Target, a TonB family protein from Acinetobacter: QWSRSPRLTVSPKDLQGEARSVVVLIEAEEKGKITNVRVTRSSGIPSLDDKVVRAVRSAKVKPYMENGVAYPSIAEQPCEVTP

Starting binder, an antibody Fv: VH: EVQLQESGPSLVKPSQTLSLTCSVTGDPKYIGYFSWIRKFPGNKLEYMGYIIPGGEKYYHPSLKSRISITRDTSKNQHYLQLSSVTTEDTATYYCANPFLDYWGEGTLVTVSA VL: DIVLTQSPATLSVTPGDSVSLSCRASQSVYLDVHWYQQKSHESPRLLIKYTSQRESGIPSRFSGSGSGTDFTLSINSVETEDFGMYFCQQFYYSPYTFGGGTKLEIK

The predicted pose of the binder on its target:
């Protein structure tokens, strides 16, 4: 789904020593540029949620293609962050 | 340009199920993925929920036991069902995309005994 | 729930005035505040997303700023078409909530 993966730099402090999960809703243009990102399930750590959103917003997704034509897309994306 | 149009009954009796349809017309960019929002008397807005591809969904926690949002992909329509309504569910109901970039025209639903 | 408190409730101005509308969150929502305009008998329209990102087609006289808990929508040189309701909204934590609105009206 990614044509350019989110880049996220986290420390053990950011994770509070545990693997964390956040789910985001992503809207993207025909060419895969991400135009909207929203947290739909928080990691439980607000500052981590914000870092994930920023990383996803700077990423790109593979264009959704139907019959050779690219379309805008919307999808829910789980994001796992491990120490 | 995309156009969203809500339709359904304008009057519903308490304890019944409110059922609304959101239809997409024009040149839609996002087929089949919409949310529902309502505006109460007094200008209070509530984000009710949405459904996305694969059937994943989000519902406002206070509505979770009474709300159902579904879609018919063949008709490019979304449906809102809200069961066991009371007069407190009187509001103007809107459909919109989940990020609220564009909104339908809205439809007033009055719940009265 | 995150409460968004908008002030003032009503703002009476003359066309040409510049104004600021306040939205305060009960806890930090970082930059996840979005602003909508709703004129009489119309649907809400997105003006600003993520605090300061003006939506396509929105006049440059509209701008947004803030972070954390304090957010501002600014309108430079109000035009007659700007009168109506303005709502802020957060997508940071569920349930997603709106402010109570500010009515911008002609003096």

The site spanned target strands bearing Leu25, Glu27, Asn36 to Thr40, and Ile74 to Glu76, with a neighbouring helical stretch that included Asp49, Asp50 and Arg54. Binder residues are marked HC (heavy chain) or LC (light chain), and unmarked residues belong to the target. Numbering is sequential along each chain, not by an antibody scheme. All structures and outcomes were computed, and none was measured.

## Variant 1: CDR-H3

HC F99N was predicted to lose affinity relative to the starting design. HC Phe99 had lain against a broad patch including Leu25, Glu27, Arg38 and Ile74. The variant could not be placed reliably on the target, suggesting that a small amide was a poor substitute for the ring. The starting design remained the running best.

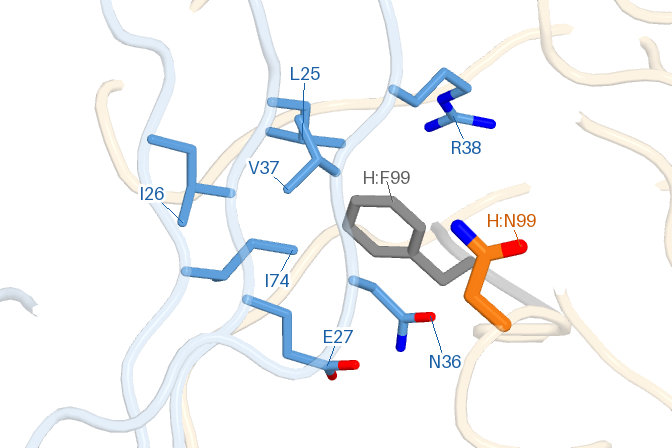
HC F99N laid onto the earlier pose near Leu25, Glu27, Arg38 and Ile74, with the old side chain gray, the new one orange and target residues blue. Dashes in these pictures mark polar contacts in a single prediction; the text goes by what most predictions agree on, which may be fewer bonds.

## Variant 2: CDR-L3

Once LC Y96H was introduced, the Fv became a weaker binder in the model. LC Tyr96 had rested on Arg38 and hydrogen-bonded to the Val39 backbone. The shorter histidine may have been unable to do both, but no dependable pose emerged to show this. The mutation was dropped.

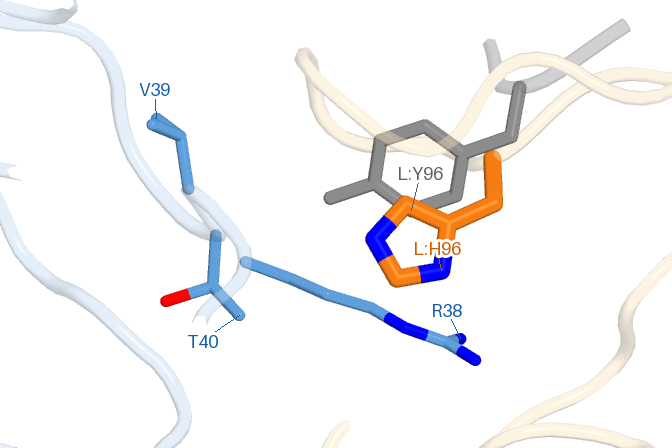
LC Y96H beside Arg38, Val39 and Thr40.

## Variant 3: CDR-H2, CDR-L1 and CDR-L3

The variant with HC E56T, LC D32Q and LC Y93V was predicted to engage the target more strongly than the running best. HC Glu56 had sat near the like-charged Glu76, and threonine packed there instead, plausibly relieving repulsion. LC Gln32 grazed Val37 and Val53, where aspartate had made no steady contact.

LC Val93 gave up the tyrosine's contacts with Ser42 and Pro46, while LC Tyr92 gained a hydrogen bond to Asp49 and LC Tyr30 one to the Ser47 backbone. The three mutations were carried forward, their separate contributions unknown.

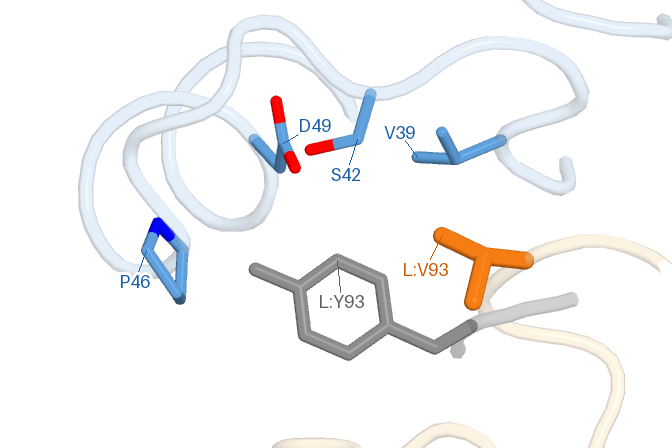
LC Y93V with Val39, Ser42, Pro46 and Asp49.

## Variant 4: CDR-L1 and CDR-L3

With LC Y30W and LC Y96A, computed binding stayed about where it was. LC Tyr30 had touched Pro46, Ser47 and Asp50, of which tryptophan kept only Asp50, and LC Ala96 no longer reached Arg38. New hydrogen bonds, including one between the LC Tyr92 and Val39 backbones, may have offset these losses. Neither mutation was kept.

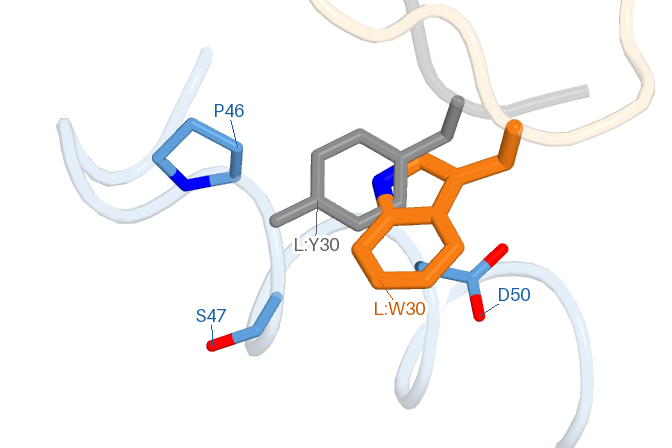
LC Y30W with Pro46, Ser47 and Asp50.

## Variant 5: CDR-H1

The HC Y33L variant was expected to bind far less tightly than the running best. HC Tyr33 had only brushed Ile74, yet leucine left the complex without a reliable pose. So light a contact did not explain the loss, and the ring may also have supported the surrounding loops. Tyrosine stayed.

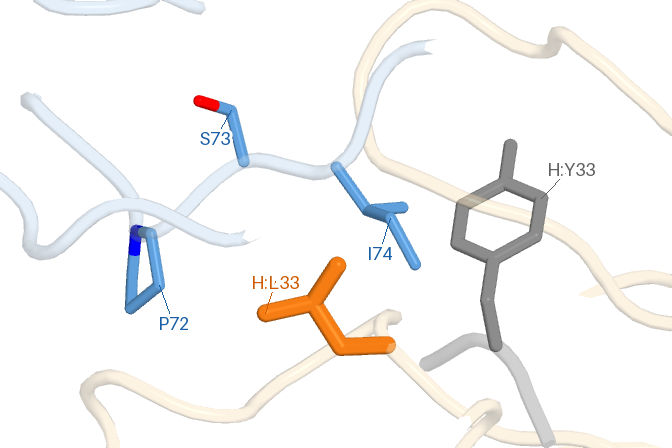
HC Y33L beside Pro72, Ser73 and Ile74.

## Variant 6: CDR-H3

For HC P98F with HC F99H, the prediction was a gain of affinity. HC Pro98 had touched Ile74 and made a backbone hydrogen bond to Arg38. The new phenylalanine packed against Leu25, Arg38 and Ile74, taking over much of the patch that HC Phe99 had covered, while HC His99 hydrogen-bonded to Glu27.

The pose shifted, and LC Gln32 gained hydrogen bonds to Asn36 and the Val37 backbone. Unlike HC F99N, this pair left a hydrophobic ring on the patch, which may be why a polar residue now suited HC position 99. Both mutations were carried forward.

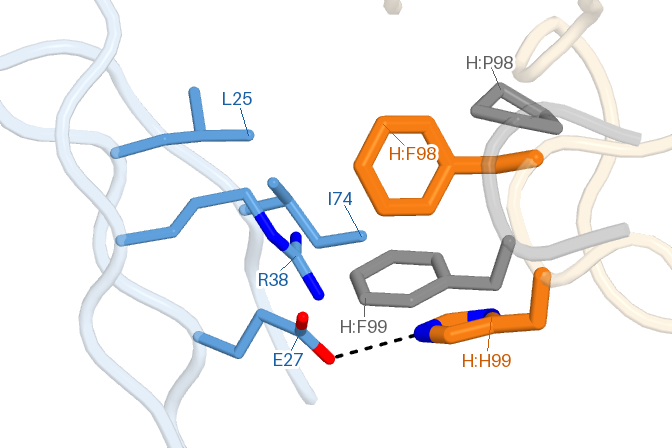
HC P98F and HC F99H with Leu25, Glu27, Arg38 and Ile74, the old binder laid onto the new pose.

## Variant 7: CDR-L3

LC S94A made the Fv a tighter binder in the model. Serine had hydrogen-bonded to the Thr40 backbone. Alanine lost that bond but kept both the packing on Thr40 and the backbone pairing with Val39. The contacts did not explain the gain, although a hydroxyl can cost more to strip of water than its bond repays. The mutation joined the running best.

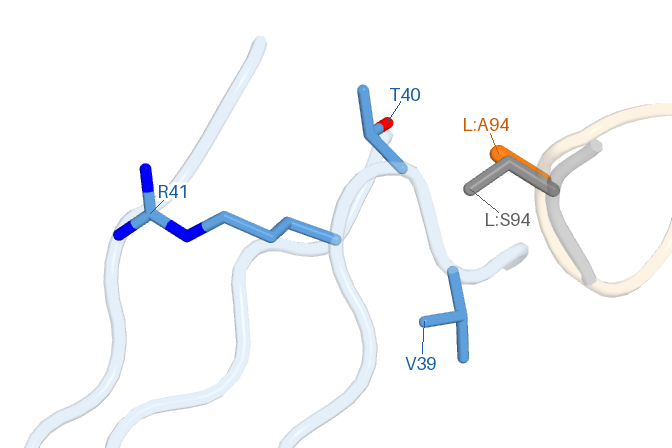
LC S94A beside Val39, Thr40 and Arg41.

## Variant 8: CDR-H2 and CDR-H3

The variant carrying HC Y50V, HC Y58F and HC F98H was predicted to engage the target much less strongly. HC Val50 lost the tyrosine's contact with Leu25, and HC His98 kept Ile74 but let go of Leu25 and Arg38. HC Phe58 packed on Leu25 and Thr40, where tyrosine had only grazed Thr40, but apparently could not compensate. Thinner hydrophobic cover was a likely cause, and the set was discarded.

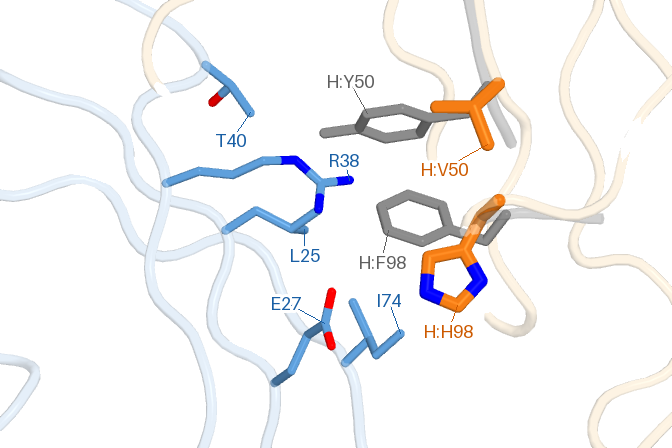
HC F98H and HC Y50V with Leu25, Arg38 and Ile74.

## Variant 9: CDR-H2 and CDR-L1

With HC P53R and LC Y30M, modelled binding improved. Proline had made no steady contact, whereas HC Arg53 reached Tyr64, whose ring offers a good surface for a long cationic side chain. LC Met30 settled against Asp50 and Arg54, which tyrosine had by then only skimmed, perhaps because a flexible chain followed the helix better. Either mutation could have supplied the gain, and both were kept.

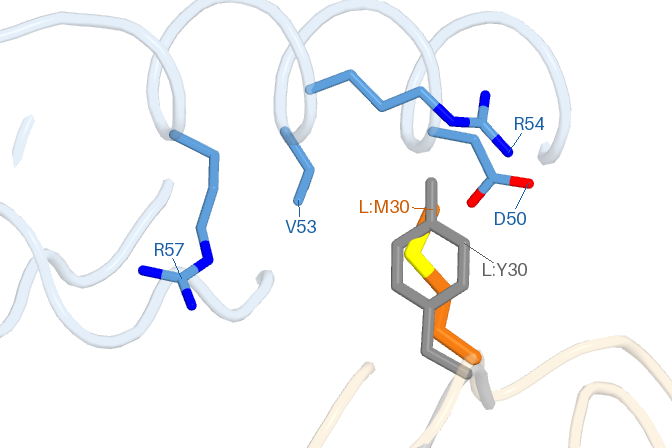
LC Y30M with Asp50, Val53, Arg54 and Arg57.

## Variant 10: CDR-H1 and CDR-H2

The combination of HC Y33R, HC Y50R and HC Y58F was expected to bind far less tightly than the running best. The three tyrosines had met Ile74, Leu25 and, marginally, Thr40, respectively. No trustworthy pose was found for the variant. Placing charges against hydrophobic residues, not far from Arg38, was probably costly, and none of the mutations was kept.

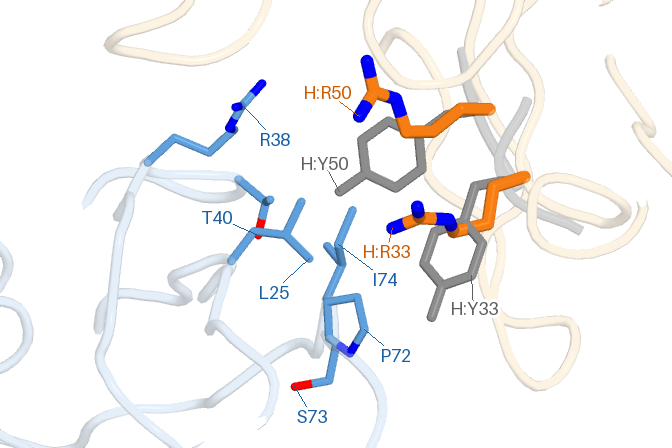
HC Y33R and HC Y50R laid onto the earlier pose near Leu25, Arg38 and Ile74.

## Variant 11: CDR-H1

For HC Y33F, the prediction was essentially no change in affinity. Phenylalanine packed on Ile74 as tyrosine had. Set beside the leucine variant, this suggested that the aromatic ring mattered and its hydroxyl did not. The running best kept tyrosine.

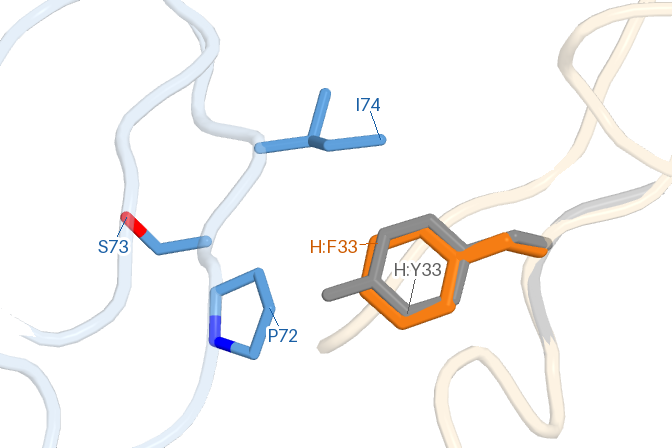
HC Y33F beside Pro72, Ser73 and Ile74.

## Variant 12: CDR-H2 and CDR-L3

Once HC T56H and LC Y96L were introduced, the Fv became a much weaker binder in the model. Histidine packed on Glu76 as threonine had, and leucine still touched Arg38 but lost the hydrogen bond to the Val39 backbone. Packing also disappeared between HC Tyr50 and Leu25, HC His99 and Glu27, and LC Phe91 and Arg38, despite some new contacts elsewhere.

The lost bond may have contributed, although alanine at LC position 96 had been tolerated alongside LC Y30W in an earlier design. Both mutations were dropped.

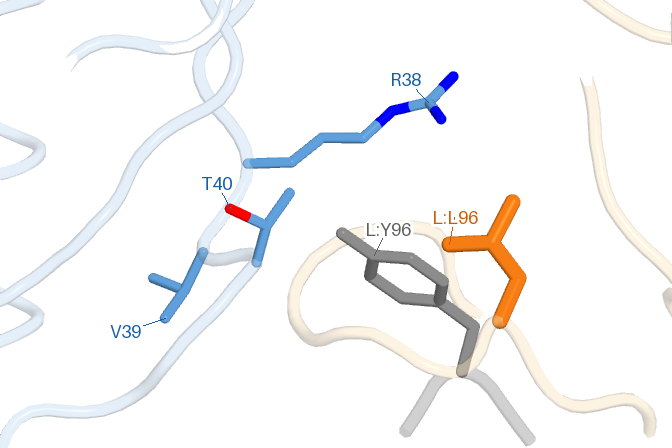
LC Y96L with Arg38, Val39 and Thr40.

## Variant 13: CDR-H1, CDR-H2 and CDR-L3

The variant with HC Y30F, HC I52R and LC Y96F was predicted to engage the target far less strongly. HC Tyr30 had rested on Pro72, HC Ile52 on Ile74 and LC Tyr96 on Arg38, and the variant's pose was too uncertain to read. Arginine may have fitted poorly against Ile74, and LC Phe96 lacked the hydroxyl for bonding to Val39, but the causes could not be separated. The running best stood.

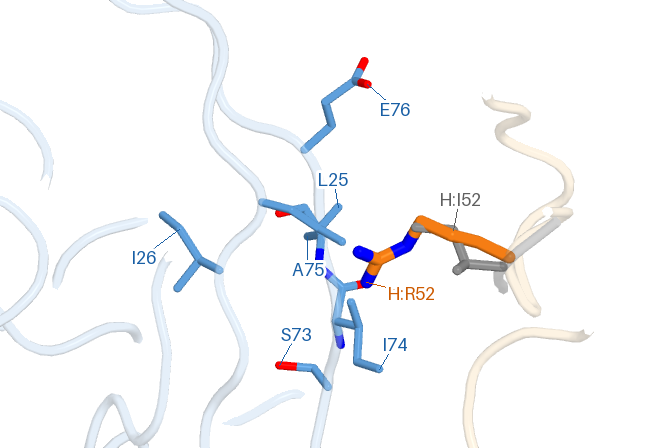
HC I52R laid onto the earlier pose near Leu25, Ile74 and Glu76.

## Variant 14: CDR-H1

With HC Y30R and HC Y33I, computed binding became much worse. Arginine lost the tyrosine's packing on Pro72 and found no steady partner, and LC Met30 slipped off Arg54. HC Ile33 still touched Ile74, so if it shared the blame, contact alone could not replace a ring. Neither mutation was kept.

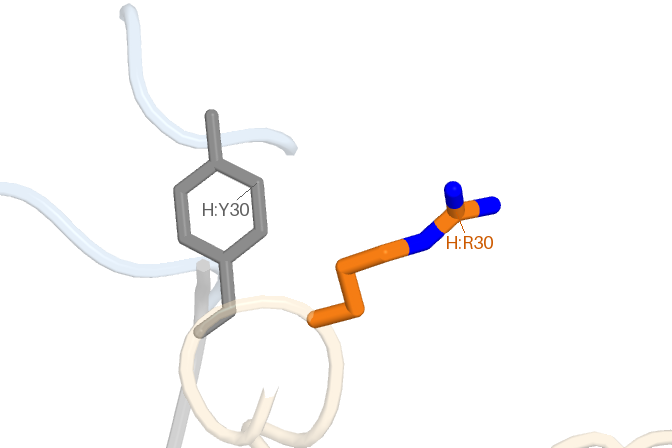
HC Y30R, with the old binder laid onto the new pose and no target residue close enough to draw.

## Variant 15: CDR-H1 and CDR-L3

The variant combining HC Y33F, LC Y92R and LC V93K was expected to bind far less tightly. HC Y33F alone had been neutral, which pointed toward the light-chain pair. LC Arg92 traded the tyrosine's hydrogen bond to Asp50 for a salt bridge and lost its packing on Val53. LC Lys93 touched Val39, as valine had, and added a salt bridge to Asp49.

HC His99 and LC Met30 also lost packing, on Glu27 and Arg54 respectively. The new ion pairs apparently did not repay these losses and the cost of desolvating their charges. The set was discarded.

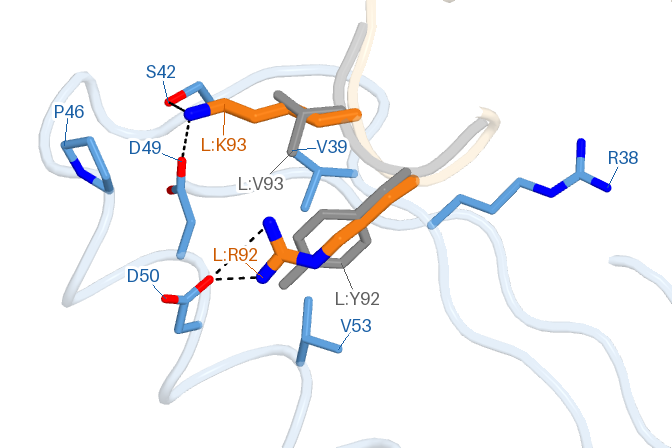
LC Y92R and LC V93K with Val39, Asp49, Asp50 and Val53.

## Variant 16: CDR-H2

For HC I52V, HC R53Y and HC Y58H, the prediction was a large loss of affinity. Valine kept the contact with Ile74, HC Tyr53 kept that with Tyr64 and added hydrogen bonds to Tyr64 and Glu66, and histidine packed more fully on Thr40. HC Tyr30 left Pro72, but the contacts hardly accounted for so large a drop. The mutations were not kept.

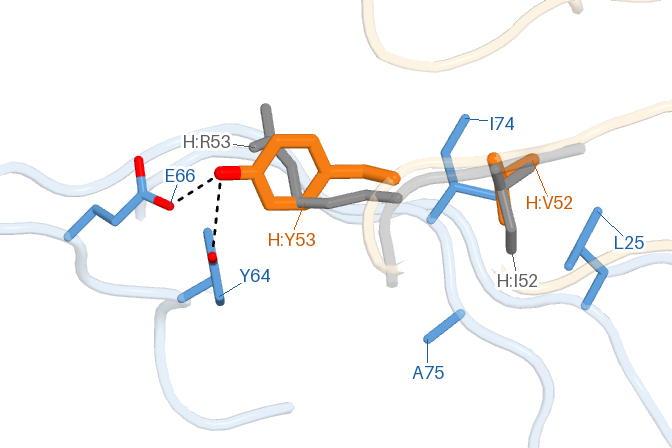
HC R53Y and HC I52V with Tyr64, Glu66 and Ile74.

## The resulting design

The overall best was variant 9, which carried HC P53R, E56T, P98F and F99H with LC Y30M, D32Q, Y93V and S94A. It had a confidently modelled interface and was predicted to bind far better than the starting design.

Final sequence: VH: EVQLQESGPSLVKPSQTLSLTCSVTGDPKYIGYFSWIRKFPGNKLEYMGYIIRGGTKYYHPSLKSRISITRDTSKNQHYLQLSSVTTEDTATYYCANFHLDYWGEGTLVTVSA VL: DIVLTQSPATLSVTPGDSVSLSCRASQSVMLQVHWYQQKSHESPRLLIKYTSQRESGIPSRFSGSGSGTDFTLSINSVETEDFGMYFCQQFYVAPYTFGGGTKLEIK

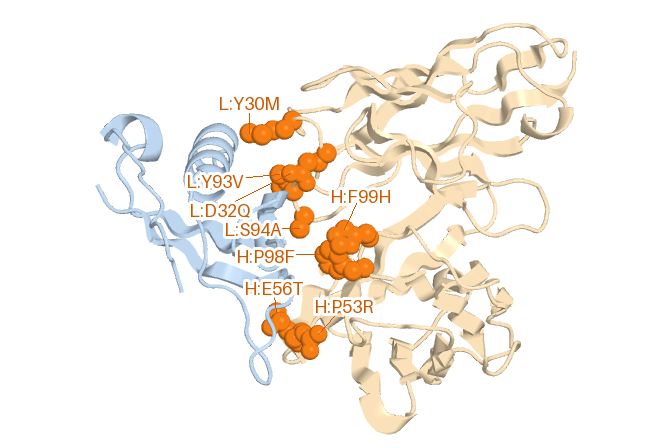
The whole final complex, with the target pale blue, the binder pale orange and side chains that differ from the start as orange spheres.

The predictions favored aromatic and hydrophobic cover over Leu25, Ile74 and Arg38, supplied by HC Phe98, HC Tyr50, HC Ile52 and either tyrosine or phenylalanine at HC position 33. Around that core, the favored design placed a hydrogen-bonding histidine at HC position 99 against Glu27, an uncharged threonine at HC position 56 beside Glu76, HC Arg53 on Tyr64 and HC Tyr30 on Pro72.

In the light chain, the predictions favored backbone pairing with Val39 through LC Tyr92 and a small, nonpolar LC Ala94, with LC Tyr96 lying on Arg38. LC Gln32 offered a neutral amide to Asn36 and Val37, and LC Met30 a flexible chain to the helix. Many of these preferences rested on grouped mutations.

The predictions argued against an aliphatic residue at HC position 33, against thinning or charging the hydrophobic cover, and against trading established packing for extra salt bridges or hydrogen bonds.